The target was thioredoxin from Eubacteriaceae, with the sequence: MKQFRDISDIKEAICQDNFFILVFSSSNCNVCISVKENIQHLLNKYPYLNFYQVPIDELPAASGDFLVFTVPTVALFHQGKEVYRASRFIPFKELEDKILFYNENL

The starting minibinder of 65 residues had the sequence: NDDDEEENALFDRAFRYAKRIRDDGNRYLLPEVFNIIKRLIKYMFDEEAKFAFFAYKEFLKKIFQ

Folding the sequences together gives this model.
């Protein structure tokens, strides 16, 4: 699981990775811990899905660039486009349904 | 539950308005984003509310840079 330390690296990944999740998190976020654990379980089921962390407390400008108003925020990207987003209380059934749909269209 | 659904809808609306402001320059929608964040704070603990204000300030920096 890769953690971004520069906004330019996030933008590069969006251009180059065909299928991934971004999790926007902070160090003072207990809910973010459980969200990351649940996403790690999803990664074990979907080998072509990549997962990246965006630590907003280390990269505050990412809040503005990605329009993130709370943590956790989970965003699913397919072929350079954000196709799903959820914030705070992540409906993992909905997220997995989207992962399944786009996994078939790699 | 109903509160989770309302909260998710508010986040979605805030994102959509913010995107129109950032991408299309529709700055007259700024009060709408602010009002949505104020409504969301009712569902938040103090730490989350502090982050929401922080994130709104970062959004404004992006818009007015």
């Amino acid at each position: 699981m890769k953690q971004f330390r520069d906004i330019s690296d996030i933008k590069e990944a969006i251009c180059q990775d065909n299928f991934f999740i971004l999790v926007f998190s902070s160090s003072n976020c207990n809910v973010c811990i459980s969200v990351k654990e649940n996403i790690q379980h999803l990664l074990n089921k979907y080998p072509y899905l990549n997962f990246y962390q965006v630590p907003i407390d280390e990269l505050p400008a990412a809040s503005g660039d990605f329009l993130v108003f709370t943590v956790p925020t989970v965003a699913l990207f397919h072929q350079g486009k954000e196709v799903y987003r959820a914030s705070r209380f992540i409906p993992f059934k909905e997220l997995e349904d989207k992962i399944l749909f786009y996994n078939e269209n790699l | 539950n109903d509160d989770d659904e309302e909260e998710n809808a508010l986040f979605d609306r805030a994102f959509r308005y913010a995107k129109r402001i950032r991408d299309d320059g529709n700055r007259y929608l700024l009060p709408e984003v602010f009002n949505i964040i104020k409504r969301l704070i009712k569902y938040m603990f103090d730490e989350e509310a502090k982050f929401a204000f922080f994130a709104y300030k970062e959004f404004l920096k992006k818009i007015f840079q």

All structures and binding effects described here were computed, and none was measured.

The first design changed binder phenylalanine 15 to tyrosine, in helix 1, where the ring lay against target Leu67 and Arg85. Predicted affinity stood about level with that of the reference, meaning the best design so far, here the starting sequence. Tyrosine kept both contacts and added a hydrogen bond to target Glu82, which perhaps only repaid the cost of taking its hydroxyl out of water. The replacement was not kept.

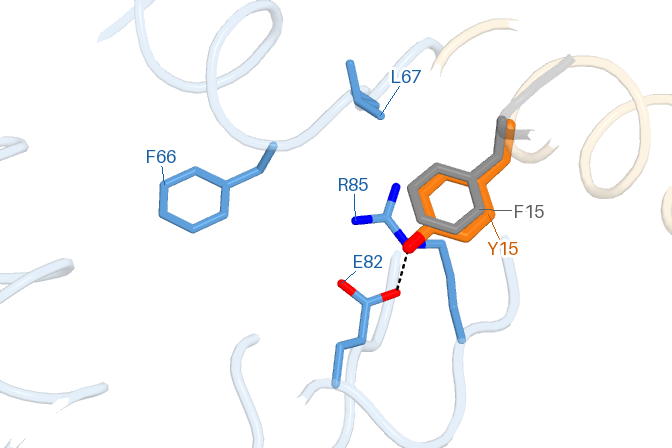
Phenylalanine 15 to tyrosine, with the old side chain gray, the new one orange, and target Phe66, Leu67, Glu82 and Arg85 blue. In every panel, a dashed line is a polar contact in that particular model; only those that persist from model to model count as bonds in the text.

The next design changed tyrosine 43 to tryptophan in helix 2 and alanine 55 to histidine in helix 3. The tyrosine had grazed target Arg88, and the alanine had rested on target Phe69. The pair was flagged for a large predicted loss of affinity. The binder could no longer be placed reliably. Histidine may have been too bulky beside Phe69, although the replacements were not tested separately.

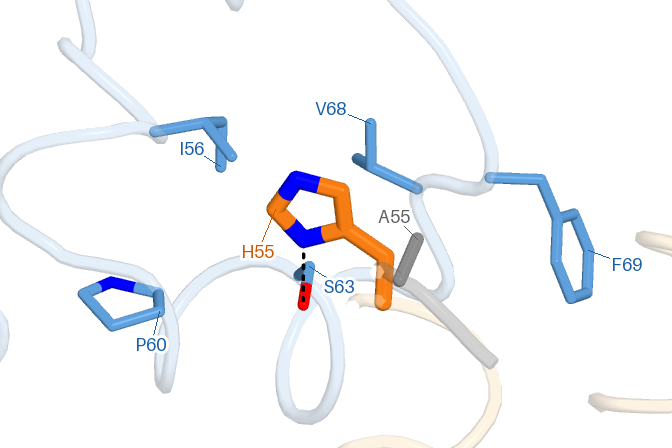
Alanine 55 to histidine, with target Ile56, Pro60, Ser63, Val68 and Phe69.

Alanine 18 to isoleucine enlarged a helix 1 side chain that touched target Leu67 and Phe69. This variant was predicted to be strongly affinity-lowering. No dependable complex emerged, suggesting that a space suited to a methyl group could not hold a branched side chain.

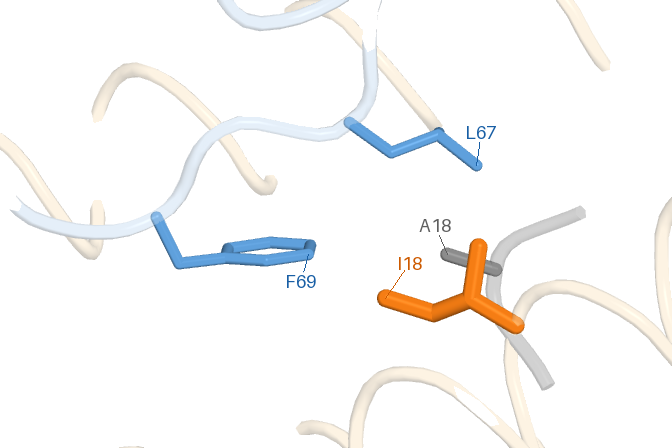
Alanine 18 to isoleucine, with target Leu67 and Phe69.

One helical turn away, alanine 14 to leucine enlarged a side chain that scarcely reached target Phe69. The variant was expected to bind more tightly than the reference, and it became the new reference. Leucine packed against the Phe69 ring, probably burying nonpolar surface that alanine had been too short to cover.

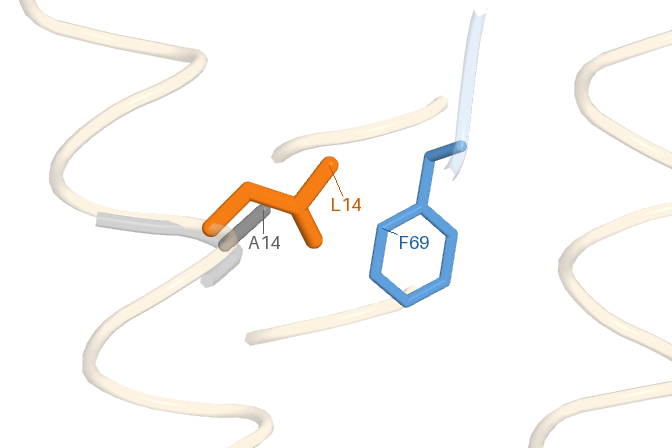
Alanine 14 to leucine, with target Phe69.

Glutamate 58 to tyrosine altered a helix 3 residue lying against target Pro60 and Ser63. Computed affinity stayed close to that of the reference, which was retained. Tyrosine touched target Pro60 and Ala61, while binder Asp4 gained contact with target Phe89 and binder Phe51 lost target Val71. These exchanges may have balanced out.

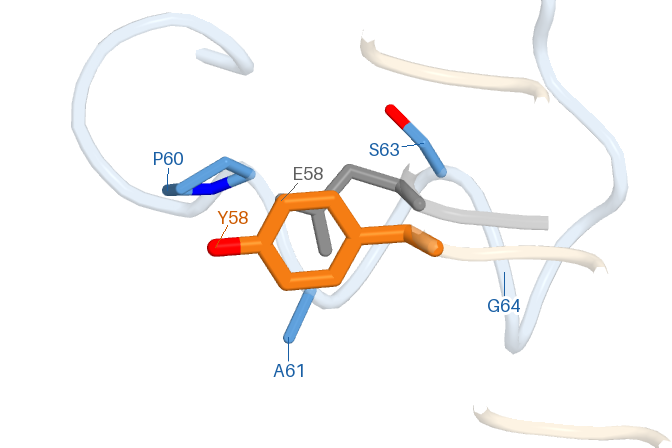
Glutamate 58 to tyrosine, with target Pro60, Ala61, Ser63 and Gly64.

Tyrosine 43 to leucine was paired with phenylalanine 59 to tryptophan. The tyrosine had brushed target Arg88, and the phenylalanine, in helix 3, had spanned target Leu67 and Phe69. The prediction flagged a loss of affinity. Binder Leu43 made no lasting contact, and Trp59 kept Phe69 but lost Leu67. Binder Ile37 also left Phe69, though binder Asp4 and Asn8 gained contacts with target Phe89. The larger ring may have disturbed the nonpolar packing, but its effect was not isolated.

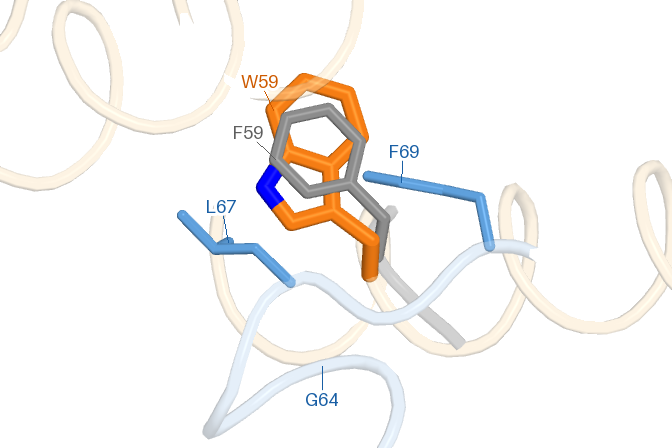
Phenylalanine 59 to tryptophan, with target Gly64, Leu67 and Phe69.

Phenylalanine 51 to leucine and glutamate 58 to glutamine came together in helix 3. The ring had covered target Ile56, Phe69, Thr70 and Val71, and the glutamate had met target Pro60 and Ser63. The variant was modelled as roughly affinity-preserving and was not adopted. Leucine retained only Val71, glutamine kept the glutamate's partners, and binder Asp4 reached target Phe89. The contacts did not explain why so much lost packing cost so little.

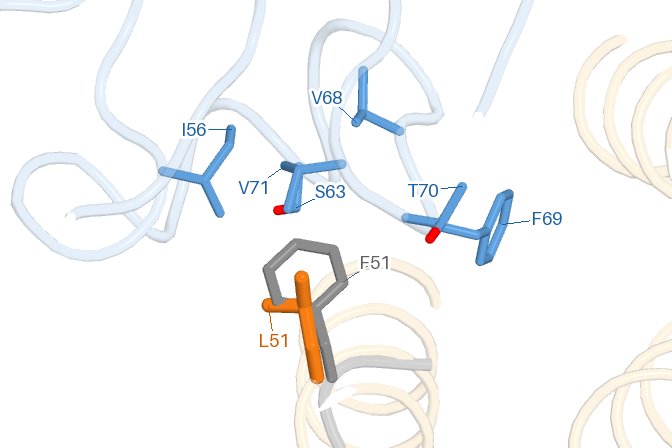
Phenylalanine 51 to leucine, with target Ile56, Phe69, Thr70 and Val71.

Another design combined tyrosine 43 to tryptophan, at the fringe of target Arg88, with glutamate 58 to leucine, beside target Pro60 and Ser63. It was expected to bind about as well as the reference, which stayed in place. Tryptophan still only grazed Arg88, and leucine kept Pro60. This tolerance of tryptophan suggested that histidine 55 had been the difficulty in the earlier pairing.

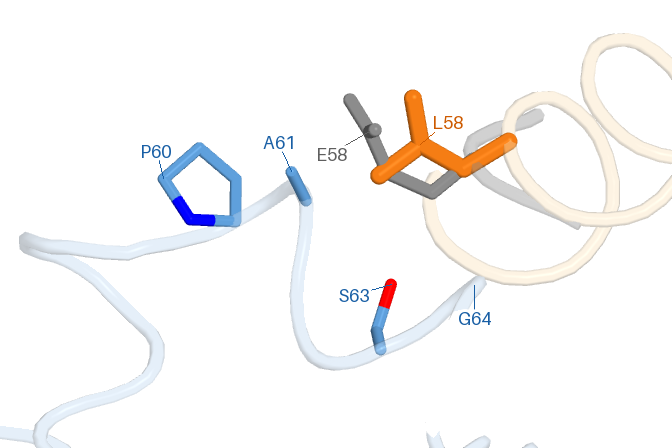
Glutamate 58 to leucine, with target Pro60, Ala61, Ser63 and Gly64.

Leucine 14 to glutamine and alanine 55 to proline both changed residues that rested on target Phe69. Predicted affinity fell far below that of the reference, and the binding arrangement became uncertain. Glutamine brought a polar amide to a nonpolar contact, and proline tends to break helices, so either could have been responsible.

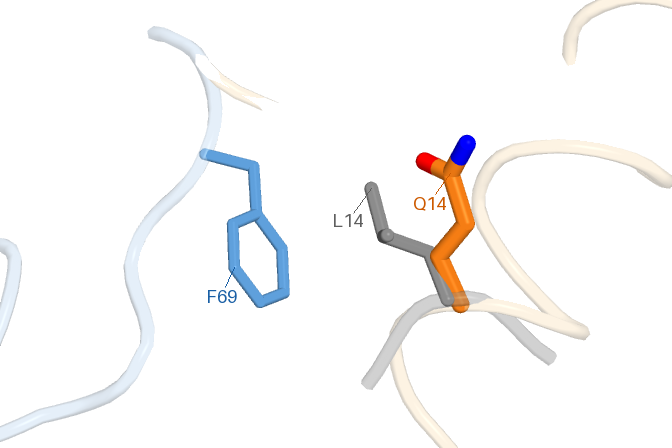
Leucine 14 to glutamine, with target Phe69.

Arginine 22 to phenylalanine replaced a helix 1 residue that hydrogen-bonded to the backbone of target Asp65 and lay along target Leu67. It was flagged for a large predicted loss of affinity, with no trustworthy placement on the target. Phenylalanine has no side-chain hydrogen-bond donor, so the arginine had probably served as a polar anchor.

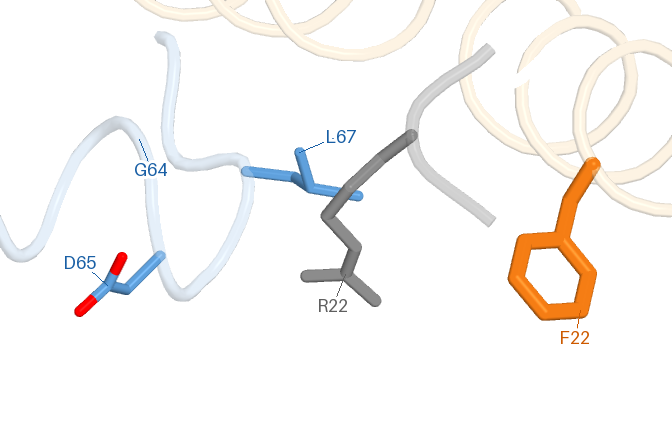
Arginine 22 to phenylalanine, overlaid on the earlier design's pose, with target Gly64, Asp65 and Leu67.

Asparagine 8 to aspartate, in helix 1, accompanied tyrosine 43 to isoleucine. The asparagine had lightly touched target Ser87 and Phe89, as the tyrosine had target Arg88. The variant was predicted to be affinity-enhancing, and both replacements entered the reference. Binder Asp8 formed a salt bridge with Arg88, whereas Ile43 had no persistent partner on the target. Binder Phe11 gained target Phe69 as binder Ile37 lost it, and binder Phe54 reached target Ile56. The new charge pair was a plausible cause, but the credit could not be divided.

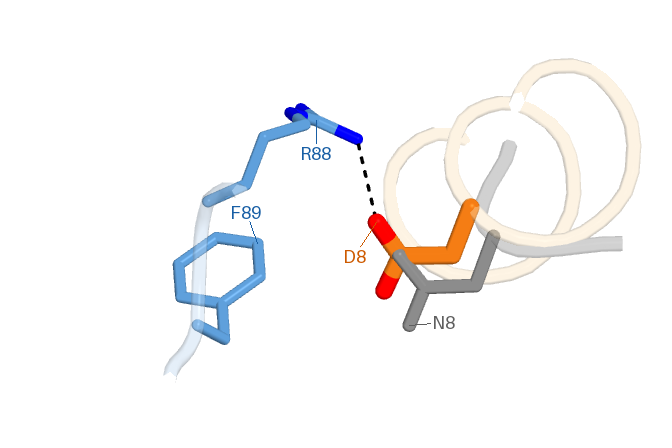
Asparagine 8 to aspartate, with the old binder overlaid on the new pose beside target Arg88 and Phe89.

Alanine 52 to phenylalanine was tried with glutamate 58 to glutamine. The alanine, in helix 3, had only just reached target Phe69, while the glutamate met target Pro60 and Ser63. The variant was expected to bind less tightly than the reference. The new ring packed against Phe69, and glutamine preserved the existing contacts. Since glutamine had been tolerated before, crowding by the ring seemed the likelier explanation.

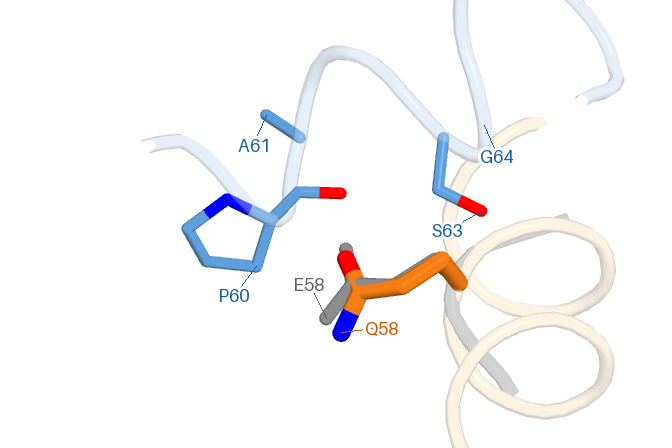
Glutamate 58 to glutamine, with target Pro60, Ala61, Ser63 and Gly64.

Aspartate 12 to proline and phenylalanine 15 to glutamate both fell in helix 1. The aspartate had no regular target partner, and the ring touched target Leu67 and Arg85. Modelled affinity stood below that of the reference. Glutamate gave up Leu67 for a salt bridge with Arg85 and a hydrogen bond to target Ser87, while binder Asp8 lost its bridge to target Arg88. Lost packing, a helix distorted by proline, or both may have outweighed the new polar contacts.

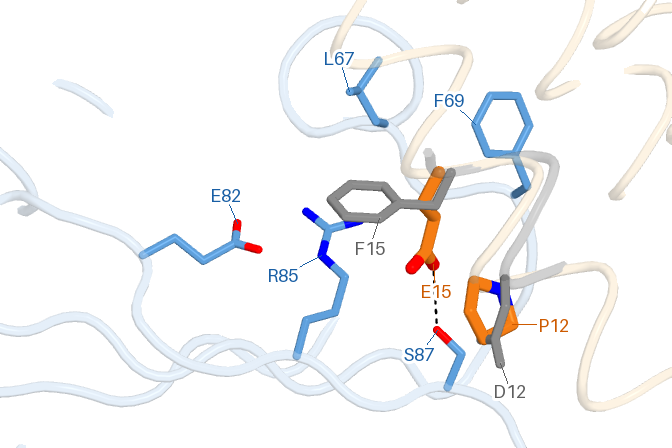
Phenylalanine 15 to glutamate and aspartate 12 to proline, with target Leu67, Phe69, Glu82, Arg85 and Ser87.

Glutamate 7 to isoleucine was combined with glutamate 58 to glutamine. The former glutamate, in helix 1, had packed against target Arg88 and formed a salt bridge with it, and the latter had touched target Pro60 and Ser63. The prediction flagged an affinity gain, and this design became the reference. Both new residues kept the packing, although that salt bridge was gone. With binder Asp8 and Glu48 already paired to Arg88, another acid may have been less useful than a nonpolar neighbour, but neither replacement was tested alone.

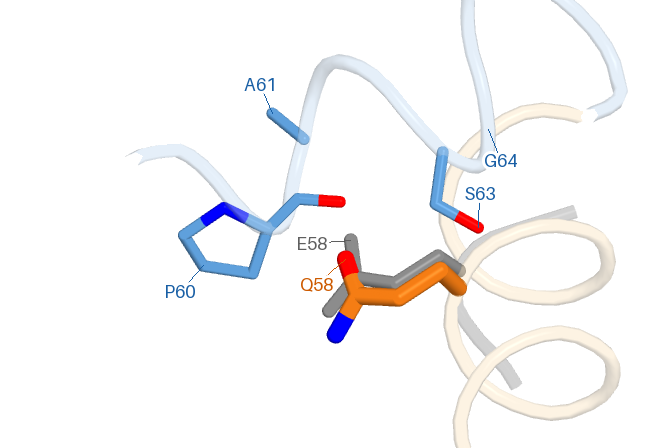
Glutamate 58 to glutamine, beside target Pro60, Ala61, Ser63 and Gly64.

Phenylalanine 15 to glutamate was then paired with tyrosine 56 to isoleucine. The phenylalanine had covered target Leu67 and Arg85, and the tyrosine, in helix 3, had skimmed target Phe69. The variant was computed to be strongly affinity-lowering. Both new residues touched Phe69 and glutamate bridged to Arg85, but binder positions 15 and 18 lost Leu67. Both designs with this glutamate had thus fared poorly, suggesting that covering Leu67 mattered more than pairing with Arg85.

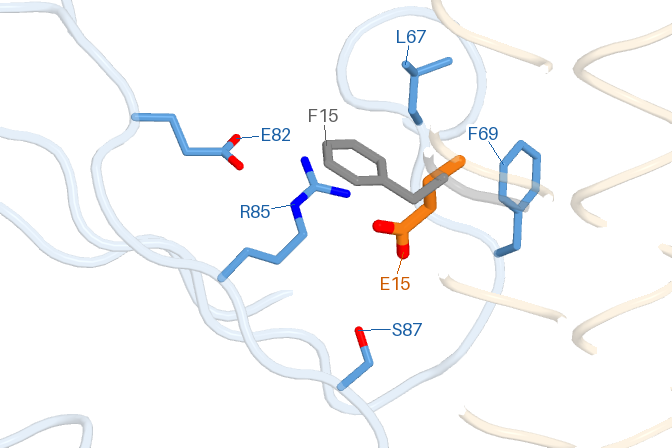
Phenylalanine 15 to glutamate, with target Leu67, Phe69, Glu82, Arg85 and Ser87.

Alanine 18 to valine and lysine 19 to arginine changed neighbours that both touched target Leu67, the alanine also meeting target Phe69. The variant was expected to bind more weakly than the reference. Those contacts survived, but in helix 3 binder Phe54, Gln58 and Lys62 lost target Ile56, Ser63 and Gly64, respectively. Added bulk on helix 1 may have shifted the whole binder.

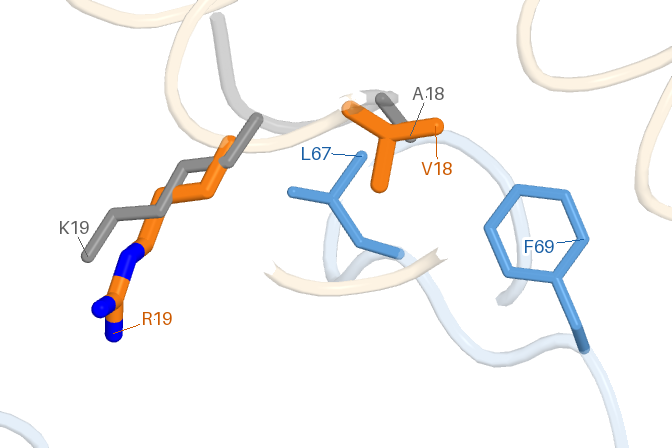
Alanine 18 to valine and lysine 19 to arginine, with target Leu67 and Phe69.

Alanine 18 to leucine was made alone, at the same contact with target Leu67 and Phe69. Predicted affinity stood far below that of the reference. Leucine kept both partners, binder Ile37 regained Phe69, and binder Phe54 lost target Ile56. These modest changes hardly explained so large a loss, but the isoleucine and valine designs also pointed to a lack of room.

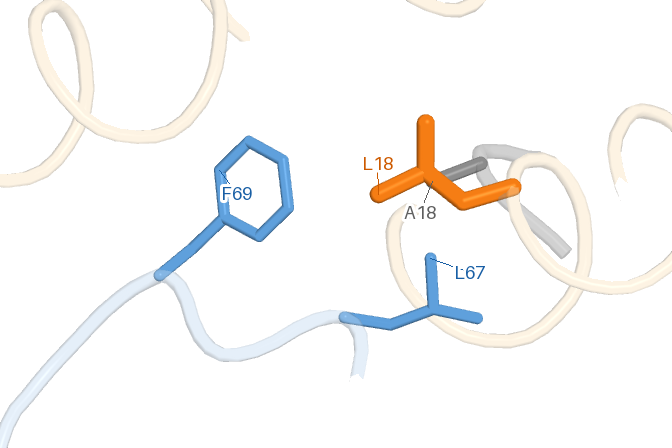
Alanine 18 to leucine, with target Leu67 and Phe69.

Glutamate 48 to tryptophan and phenylalanine 59 to threonine altered helix 3, where the acid paired with target Arg88 and the ring lay on target Leu67 and Phe69. A large loss of affinity was flagged in the prediction, and no convincing complex was obtained. Removing a salt bridge and shrinking a nonpolar contact could each have contributed.

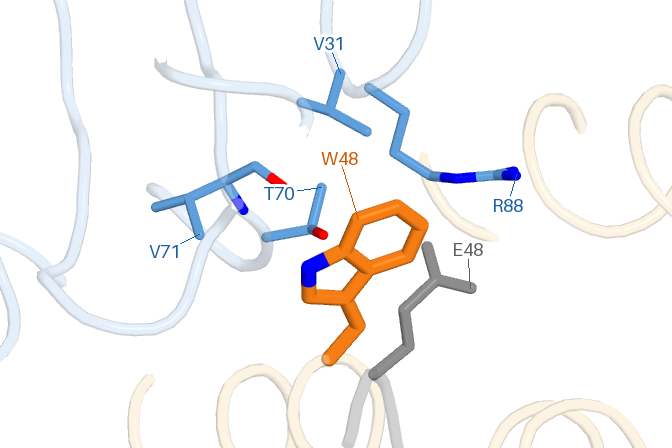
Glutamate 48 to tryptophan, with target Val31, Thr70, Val71 and Arg88.

Phenylalanine 15 to methionine came with phenylalanine 51 to tyrosine. The first ring had touched target Leu67 and Arg85, and the second target Ile56, Phe69, Thr70 and Val71. The variant was modelled as affinity-lowering. All these contacts persisted, and tyrosine added a hydrogen bond to target Ser63, so the contacts left the loss unexplained. Methionine's flexibility or partial burial of the hydroxyl may have carried a cost.

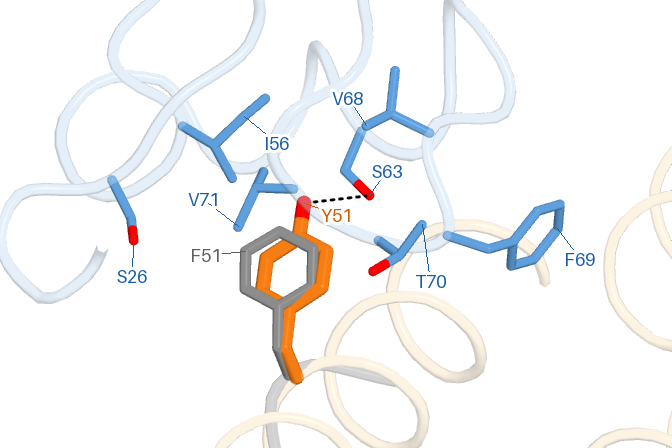
Phenylalanine 51 to tyrosine, with target Ile56, Ser63, Phe69, Thr70 and Val71.

The best design overall carried glutamate 7 to isoleucine, asparagine 8 to aspartate, alanine 14 to leucine, tyrosine 43 to isoleucine and glutamate 58 to glutamine. It was predicted to bind far better than the starting design, with a confidently modelled interface. Its sequence was: NDDDEEIDALFDRLFRYAKRIRDDGNRYLLPEVFNIIKRLIKIMFDEEAKFAFFAYKQFLKKIFQ

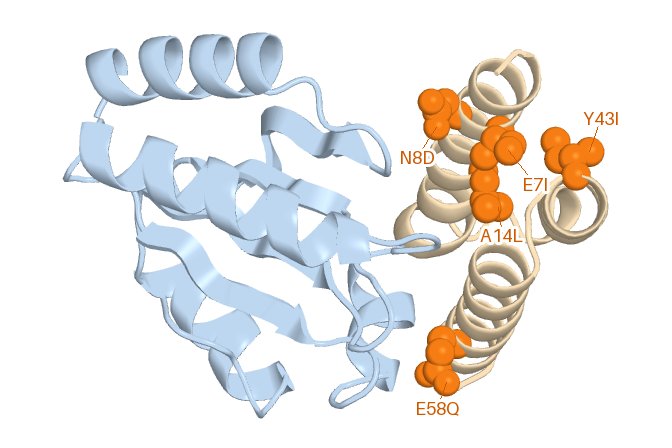
The final complex, with the target pale blue, the binder pale orange and side chains that differ from the start as orange spheres.

Taken together, the predictions favored a close nonpolar fit around target Leu67 and Phe69, supplied by binder Phe11, Leu14, Phe15, Ala18, Ala55 and Phe59. Position 14 benefited from leucine, position 18 did best as alanine, and position 15 accepted either phenylalanine or tyrosine. Paired replacements supported, less firmly, keeping alanine at 52 and 55 and phenylalanine at 59. Position 51 tolerated leucine as well as phenylalanine, and position 58, beside target Pro60, accepted varied side chains.

Around this core, the predictions favored binder Arg22 bonded to the backbone of target Asp65, and acids at binder positions 8 and 48 facing target Arg88, with binder Ile7 packed alongside. They disfavored designs that added bulk at the small positions 18, 52 or 55, put proline in a helix, or traded nonpolar cover of Leu67 for a charge pair. An added hydrogen bond or salt bridge did not by itself ensure a predicted gain.